Interviewer: The target is a MoaD/ThiS family protein from Ignisphaera: MKIRLIGFSGQKYSLDIEHIESETIRDIVTRVKKVLNLSFDDDEIMVVCNDKQLYLDDPIPSGCNEIELYPLAHGG

The starting nanobody, numbered sequentially, is: QVQLQESGGGLVQPGGSLRLSCAASGTILSDDVLGWYRQAPGKERELVASIDVEGTQVYAESVEGRFTISRDNVKNTLYLQMNSLKPEDTAMYYCRDLDDGSWGQGTQVTVSS

Folding the sequences together gives this model.
């Protein structure tokens, strides 16, 4: 499964990970934050697969082969 | 005291290859998240690739498919294999231990015809 980060520090990053069937979106995001040395809160990102927003406690949907992460601006 | 020393940089033609090495002392690289950064003239340092303790690799999309990060835990050394080099890859390349924030001194890579 491929993870793409779009707009973090103005860059695009990509990684391939082996998906463990019991992992949630939160588990994936936690690994991504560590390997990229990023710190953001759960409400500072949007997670997308197949044009559908996913939430951190969701399981990874079947047919989701690429997950995109986008940063969200903090609301004022 | 952690010390990181890069080597393997140089001048190469477009389409060429280089392999960068980062030797470490004062730390055990197998326990840490490691990365290669680069800084082109007049630009900020940017992460090029990183590798975690489980071997998960991350790449900037501008280098994906051309660069490969790897680690030799026996030699306590981090590598960056750079293939299909382009002029836009010209930069000073730095090794970093992302867990403690240590930087190497850098090695220059210049891609020019």
């Amino acid at each position: 499964m491929k993870i793409r980060l779009i707009g973090f520090s103005g860059q695009k990053y990509s990684l391939d990970i082996e998906h463990i069937e019991s992992e949630t979106i939160r588990d994936i995001v936690t690994r991504v934050k560590k390997v990229l040395n990023l710190s953001f809160d759960d409400d500072e990102i949007m997670v997308v697969c197949n044009d559908k927003q996913l939430y951190l406690d969701d399981p990874i949907p079947s047919g989701c082969n690429e997950i995109e992460l986008y940063p969200l601006a903090h609301g004022g | 005291q952690v010390q990181l020393q890069e080597s393997g940089g140089g001048l190469v033609q477009p389409g060429g290859s280089l392999r960068l090495s980062c030797a470490a002392s004062g730390t055990i690289l197998s326990d840490d998240v490691l990365g290669w950064y680069r800084q082109a003239p007049g630009k900020e340092r940017e992460l090029v690739a990183s590798i975690d303790v489980e071997g998960t690799q991350v790449y900037a999309e501008s280098v994906e498919g051309r660069f490969t990060i790897s680690r030799d835990n026996v030699k306590n050394t981090l590598y960056l294999q750079m293939n299909s080099l382009k002029p836009e890859d010209t930069a000073m390349y730095y090794c970093r231990d992302l867990d403690d924030g240590s930087w190497g001194q850098g090695t220059q890579v210049t891609v020019s015809s």

Designer: Every gain, loss and unchanged result here is a computational estimate, as is every structure, and none is a measurement.

Interviewer: What does R96T do to the nanobody?

Designer: It is predicted to be damaging. R96, in CDR3, only grazes the target's N37, yet with threonine the complex cannot be modelled with confidence. So faint a contact does not explain the loss.

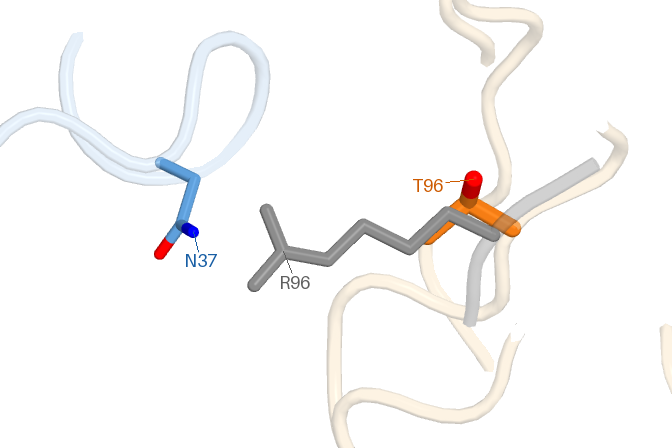
R96T beside the target's N37, with the old side chain gray, the new one orange and the target blue. Here and below, any dashes link polar atoms that lie close in one sampled model; some don't hold up in repeat predictions, and the text doesn't count them.

Interviewer: And V33A, in CDR1?

Designer: That candidate ranks lower. Valine rests against K34 and V35 on the target's helix, while alanine yields no reliable binding arrangement. With no new contacts to inspect, the cause stays open.

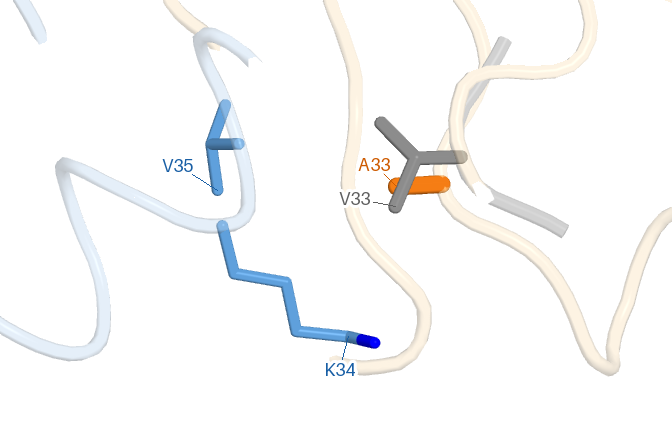
V33A with the target's K34 and V35.

Interviewer: How about D52N, in CDR2?

Designer: It is predicted to weaken binding. D52 lies against the target's V35, and the asparagine version has no dependable placement. The side chains are similar in shape, so the negative charge may matter, perhaps because the target's R31 is nearby.

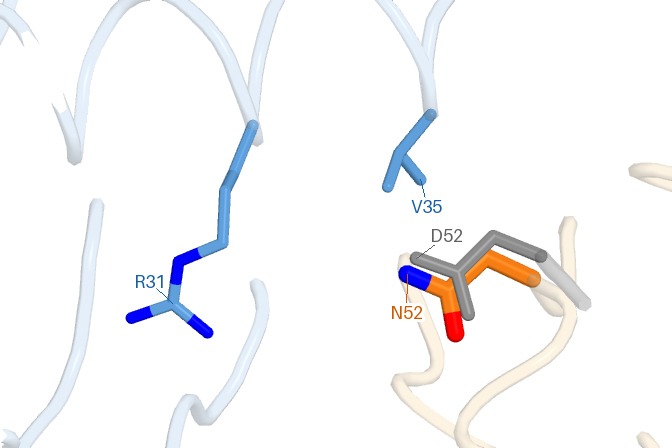
D52N with the target's R31 and V35.

Interviewer: What happens with Q57K and Y59R together?

Designer: The pair is predicted to be advantageous, and this becomes the incumbent. Both sit in CDR2. Position 57 skims the target's S14, L15 and D16 before and after. R59 keeps tyrosine's backbone hydrogen bond with the target's S14, adds further hydrogen bonding there and forms a salt bridge with D16, though it also approaches the positive K2. Complementing that acidic strand residue looks useful, but the edits are not separated here.

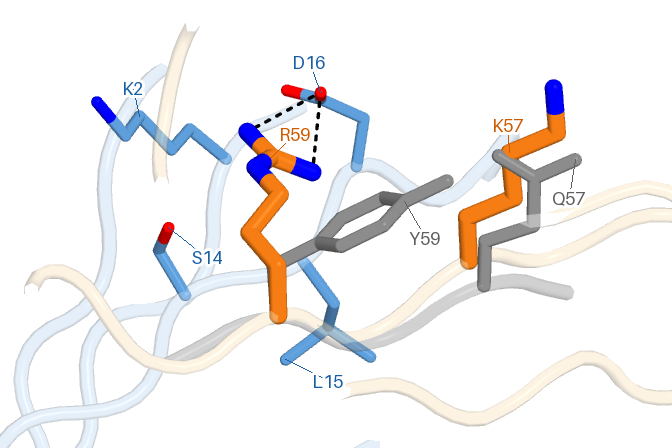
Y59R and Q57K with the target's K2, S14, L15 and D16.

Interviewer: What about I28L with V33T, both in CDR1?

Designer: They are predicted to be tolerated, and the incumbent stays. Neither residue at 28 holds a lasting contact with the target. Threonine, branched like valine, still leans on the target's V35 but no longer on K34, so that contact seems dispensable.

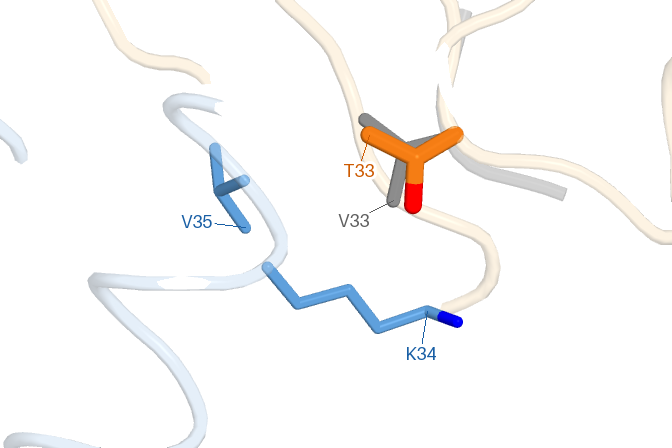
V33T with the target's K34 and V35.

Interviewer: And T56I with D99E?

Designer: The ranking is essentially unchanged, so neither is kept. In CDR2, T56 brushes the target's L15, D16 and I17; isoleucine also reaches R31 and V35, but just as lightly. In CDR3, E99 gives up aspartate's faint touch on the target's K34. Such glancing contacts seem to count for little.

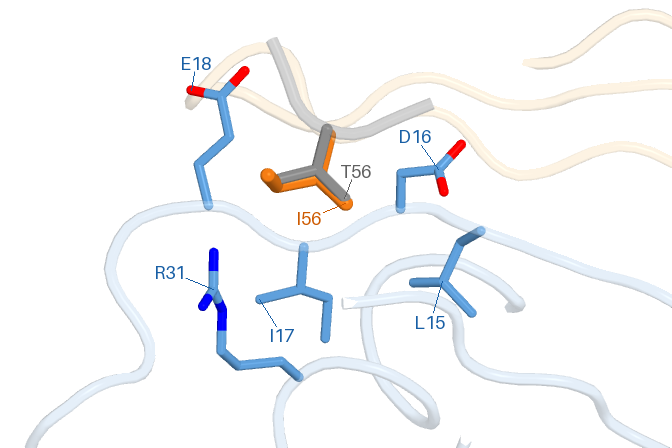
T56I with the target's L15, D16, I17, E18 and R31.

Interviewer: How do S30E and L98F fare?

Designer: Together they are predicted to strengthen binding, and both carry forward. Position 30, in CDR1, makes no persistent contact either way. In CDR3, L98 lies against the target's N37, while the broader phenylalanine also covers V35 and L36. Burying that hydrophobic surface could help, although the credit belongs to the pair.

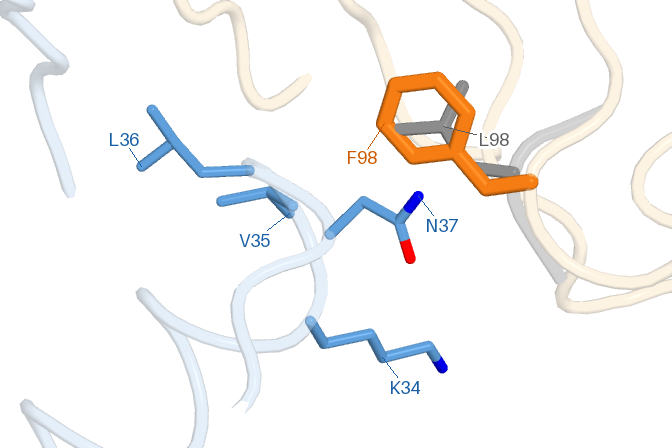
L98F with the target's K34, V35, L36 and N37.

Interviewer: What does S50H do, in CDR2?

Designer: It ranks far lower. Serine hydrogen-bonds to the backbone of the target's V35, and with histidine no trustworthy complex emerges. A hydroxyl that close to the target's main chain probably leaves no room for a ring.

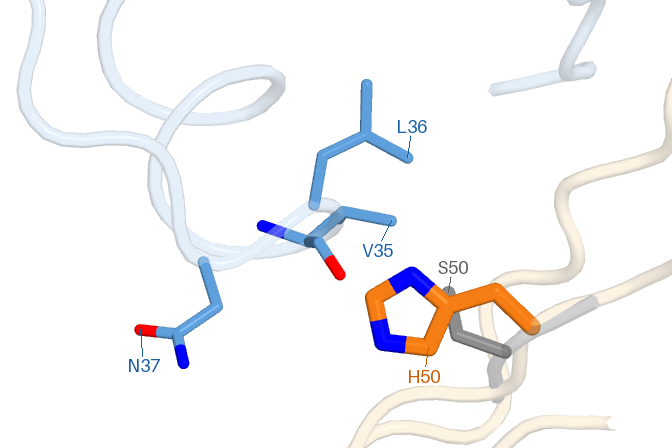
S50H with the target's V35, L36 and N37.

Interviewer: And V58A, in the same loop?

Designer: This edit is predicted to be advantageous and joins the incumbent. Valine contacts the target's Y13, L15, V35 and L36, and alanine keeps all but Y13. The binder's R59 gains a hydrogen bond to the backbone of the target's S14, while its L47 loses a backbone hydrogen bond to Y13 and its F98 leaves L36. The smaller side chain may let CDR2 settle better against the target's strand, despite those losses.

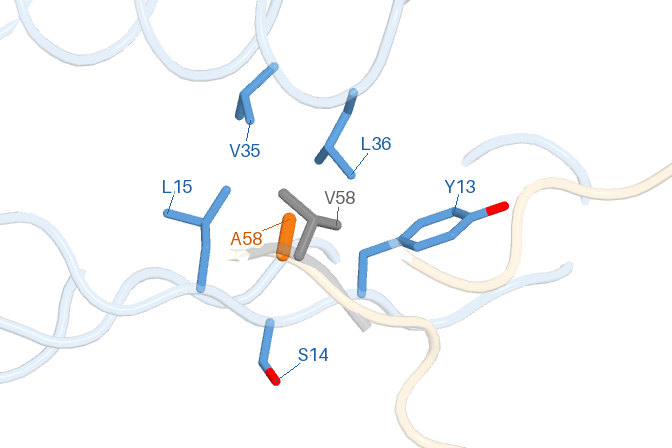
V58A with the target's Y13, S14, L15, V35 and L36.

Interviewer: What comes of D100Y, in CDR3?

Designer: It is predicted to be tolerated, without displacing the incumbent. Neither side chain engages the target consistently, which probably explains why swapping a charge for an aromatic ring matters so little.

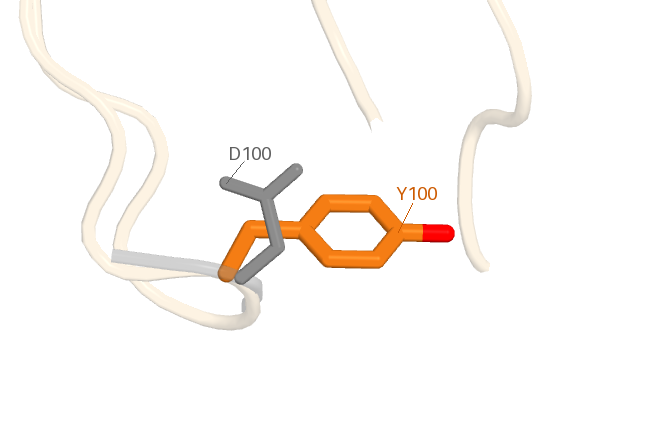
D100Y, with no target residue close enough to be drawn.

Interviewer: What about D52T with R59L?

Designer: That combination is predicted to weaken binding. Threonine lies against the target's V35, as aspartate does. Leucine retains the backbone pairing with the target's S14 but loses arginine's other contacts there and the salt bridge with D16. The binder's L47 regains its hydrogen bond to Y13. I suspect the lost polar contacts, though either edit could contribute.

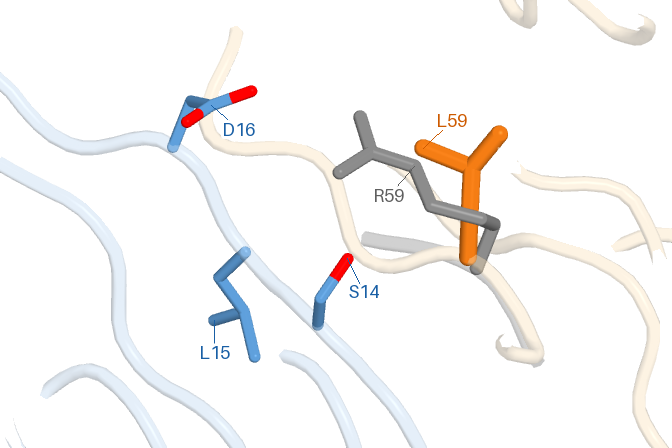
R59L with the target's S14, L15 and D16.

Interviewer: And S50F?

Designer: It is predicted to be severely damaging. Serine now both nestles against the target's V35 and hydrogen-bonds to its backbone, whereas phenylalanine gives no credible docked structure. As with histidine, the likely trouble is a ring crowding a space suited to a small hydroxyl.

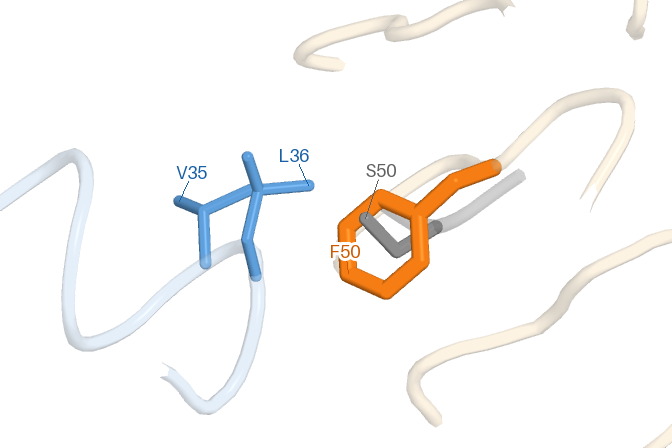
S50F with the target's V35 and L36.

Interviewer: How does R59K with F98L compare?

Designer: It ranks about level, so the incumbent keeps R59 and F98. Lysine preserves the backbone pairing with the target's S14 and the salt bridge with D16, shedding the extra S14 contacts. Position 98 meets the target's N37 with either side chain. Elsewhere, the binder's L47 regains its Y13 hydrogen bond but leaves L36, and its S62 hydrogen-bonds to the target's Q11. This suggests that a positive charge is the main need at 59, and that phenylalanine is not essential here.

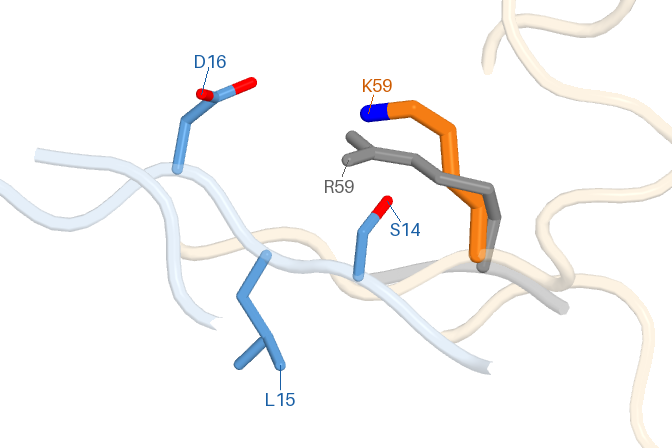
R59K with the target's S14, L15 and D16.

Interviewer: What does V33S do?

Designer: It ranks higher and becomes the incumbent. Where valine presses against the target's K34 and V35, serine merely grazes K34. The binder's L47 recovers its backbone hydrogen bond to Y13, while its A58 loses contact with L15. Size alone cannot explain this, given alanine's result in the starting design. A hydroxyl may suit the spot, as threonine's tolerance also hints, but the surrounding sequence differs and the contacts do not settle it.

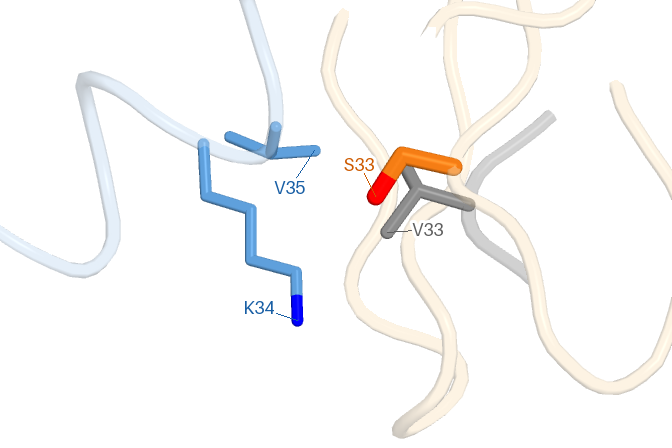
V33S with the target's K34 and V35.

Interviewer: And R59L on its own?

Designer: The edit is predicted to be damaging. Of arginine's contacts with the target's S14 and D16, only the backbone pairing with S14 survives. The binder's A58 also leaves V35, and its E61 leaves Y13. A new salt bridge from D52 and a hydrogen bond from T56, both to the target's R31, do not compensate. This isolates position 59 and supports the case for a positive side chain facing D16.

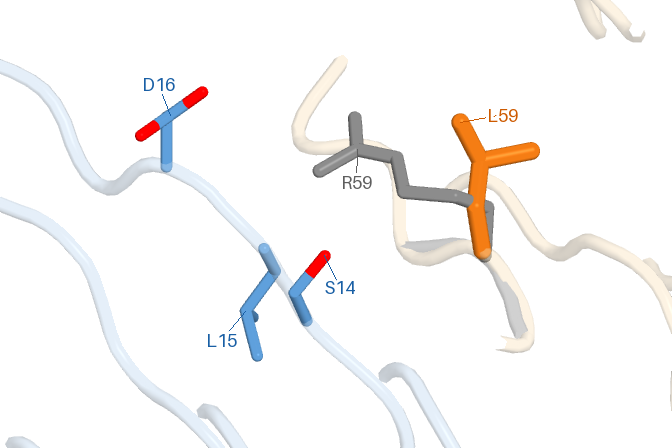
R59L with the target's S14, L15 and D16.

Interviewer: What about I51F with R96G?

Designer: The candidate ranks lower. Position 51, in CDR2, only skims the target's V35 either way, and glycine loses arginine's light touch on N37. The binder gains backbone hydrogen bonds from D31 to K34 and K57 to D16, and its T56 meets V35. However, its E46 and L47 lose their hydrogen bonds to Q11 and Y13, and A58 leaves V35. R96 may help shape the binder, which would fit the threonine result, but I51F could share the blame.

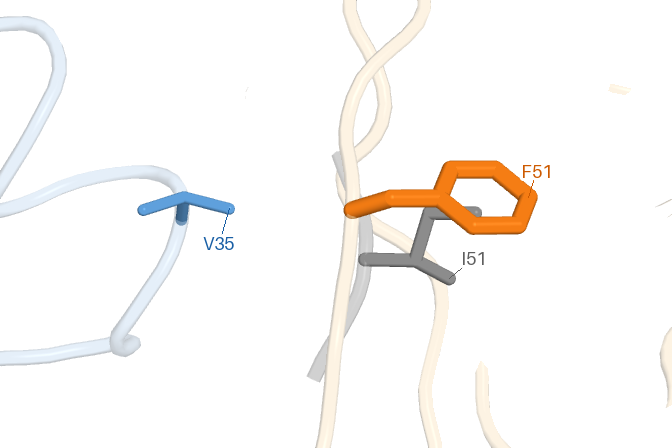
I51F with the target's V35.

Interviewer: Which design is best overall?

Designer: The incumbent carrying S30E, V33S, Q57K, V58A, Y59R and L98F. It ranks far higher than the start, and its interface is predicted with confidence.

Its sequence is: QVQLQESGGGLVQPGGSLRLSCAASGTILEDDSLGWYRQAPGKERELVASIDVEGTKARAESVEGRFTISRDNVKNTLYLQMNSLKPEDTAMYYCRDFDDGSWGQGTQVTVSS

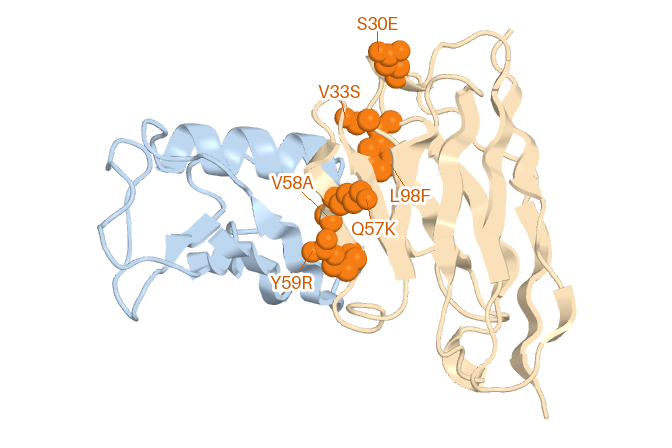
The final complex, with the target pale blue, the binder pale orange and the side chains that differ from the start as orange spheres.

Interviewer: What does this target want from a binder?

Designer: Along the target's strand, the predictions favor backbone pairing with K12 and S14, and a positive side chain at binder position 59 facing D16. Framework residues, never edited here, supply much of the rest: E61 and E64 form salt bridges with the target's R4 and K2, E46 hydrogen-bonds to Q11, and L47 and A60 lie against Y13.

Around the target's V35 and L36, they favor small binder side chains: serine at 50 to reach the backbone, alanine at 58, and serine at nearby 33. Phenylalanine or leucine can serve at 98, against the target's N37, and D52 and R96 look worth keeping.

Above all they disfavor rings at binder position 50, and also leucine at 59, asparagine at 52, threonine at 96 and, in the starting design at least, alanine at 33.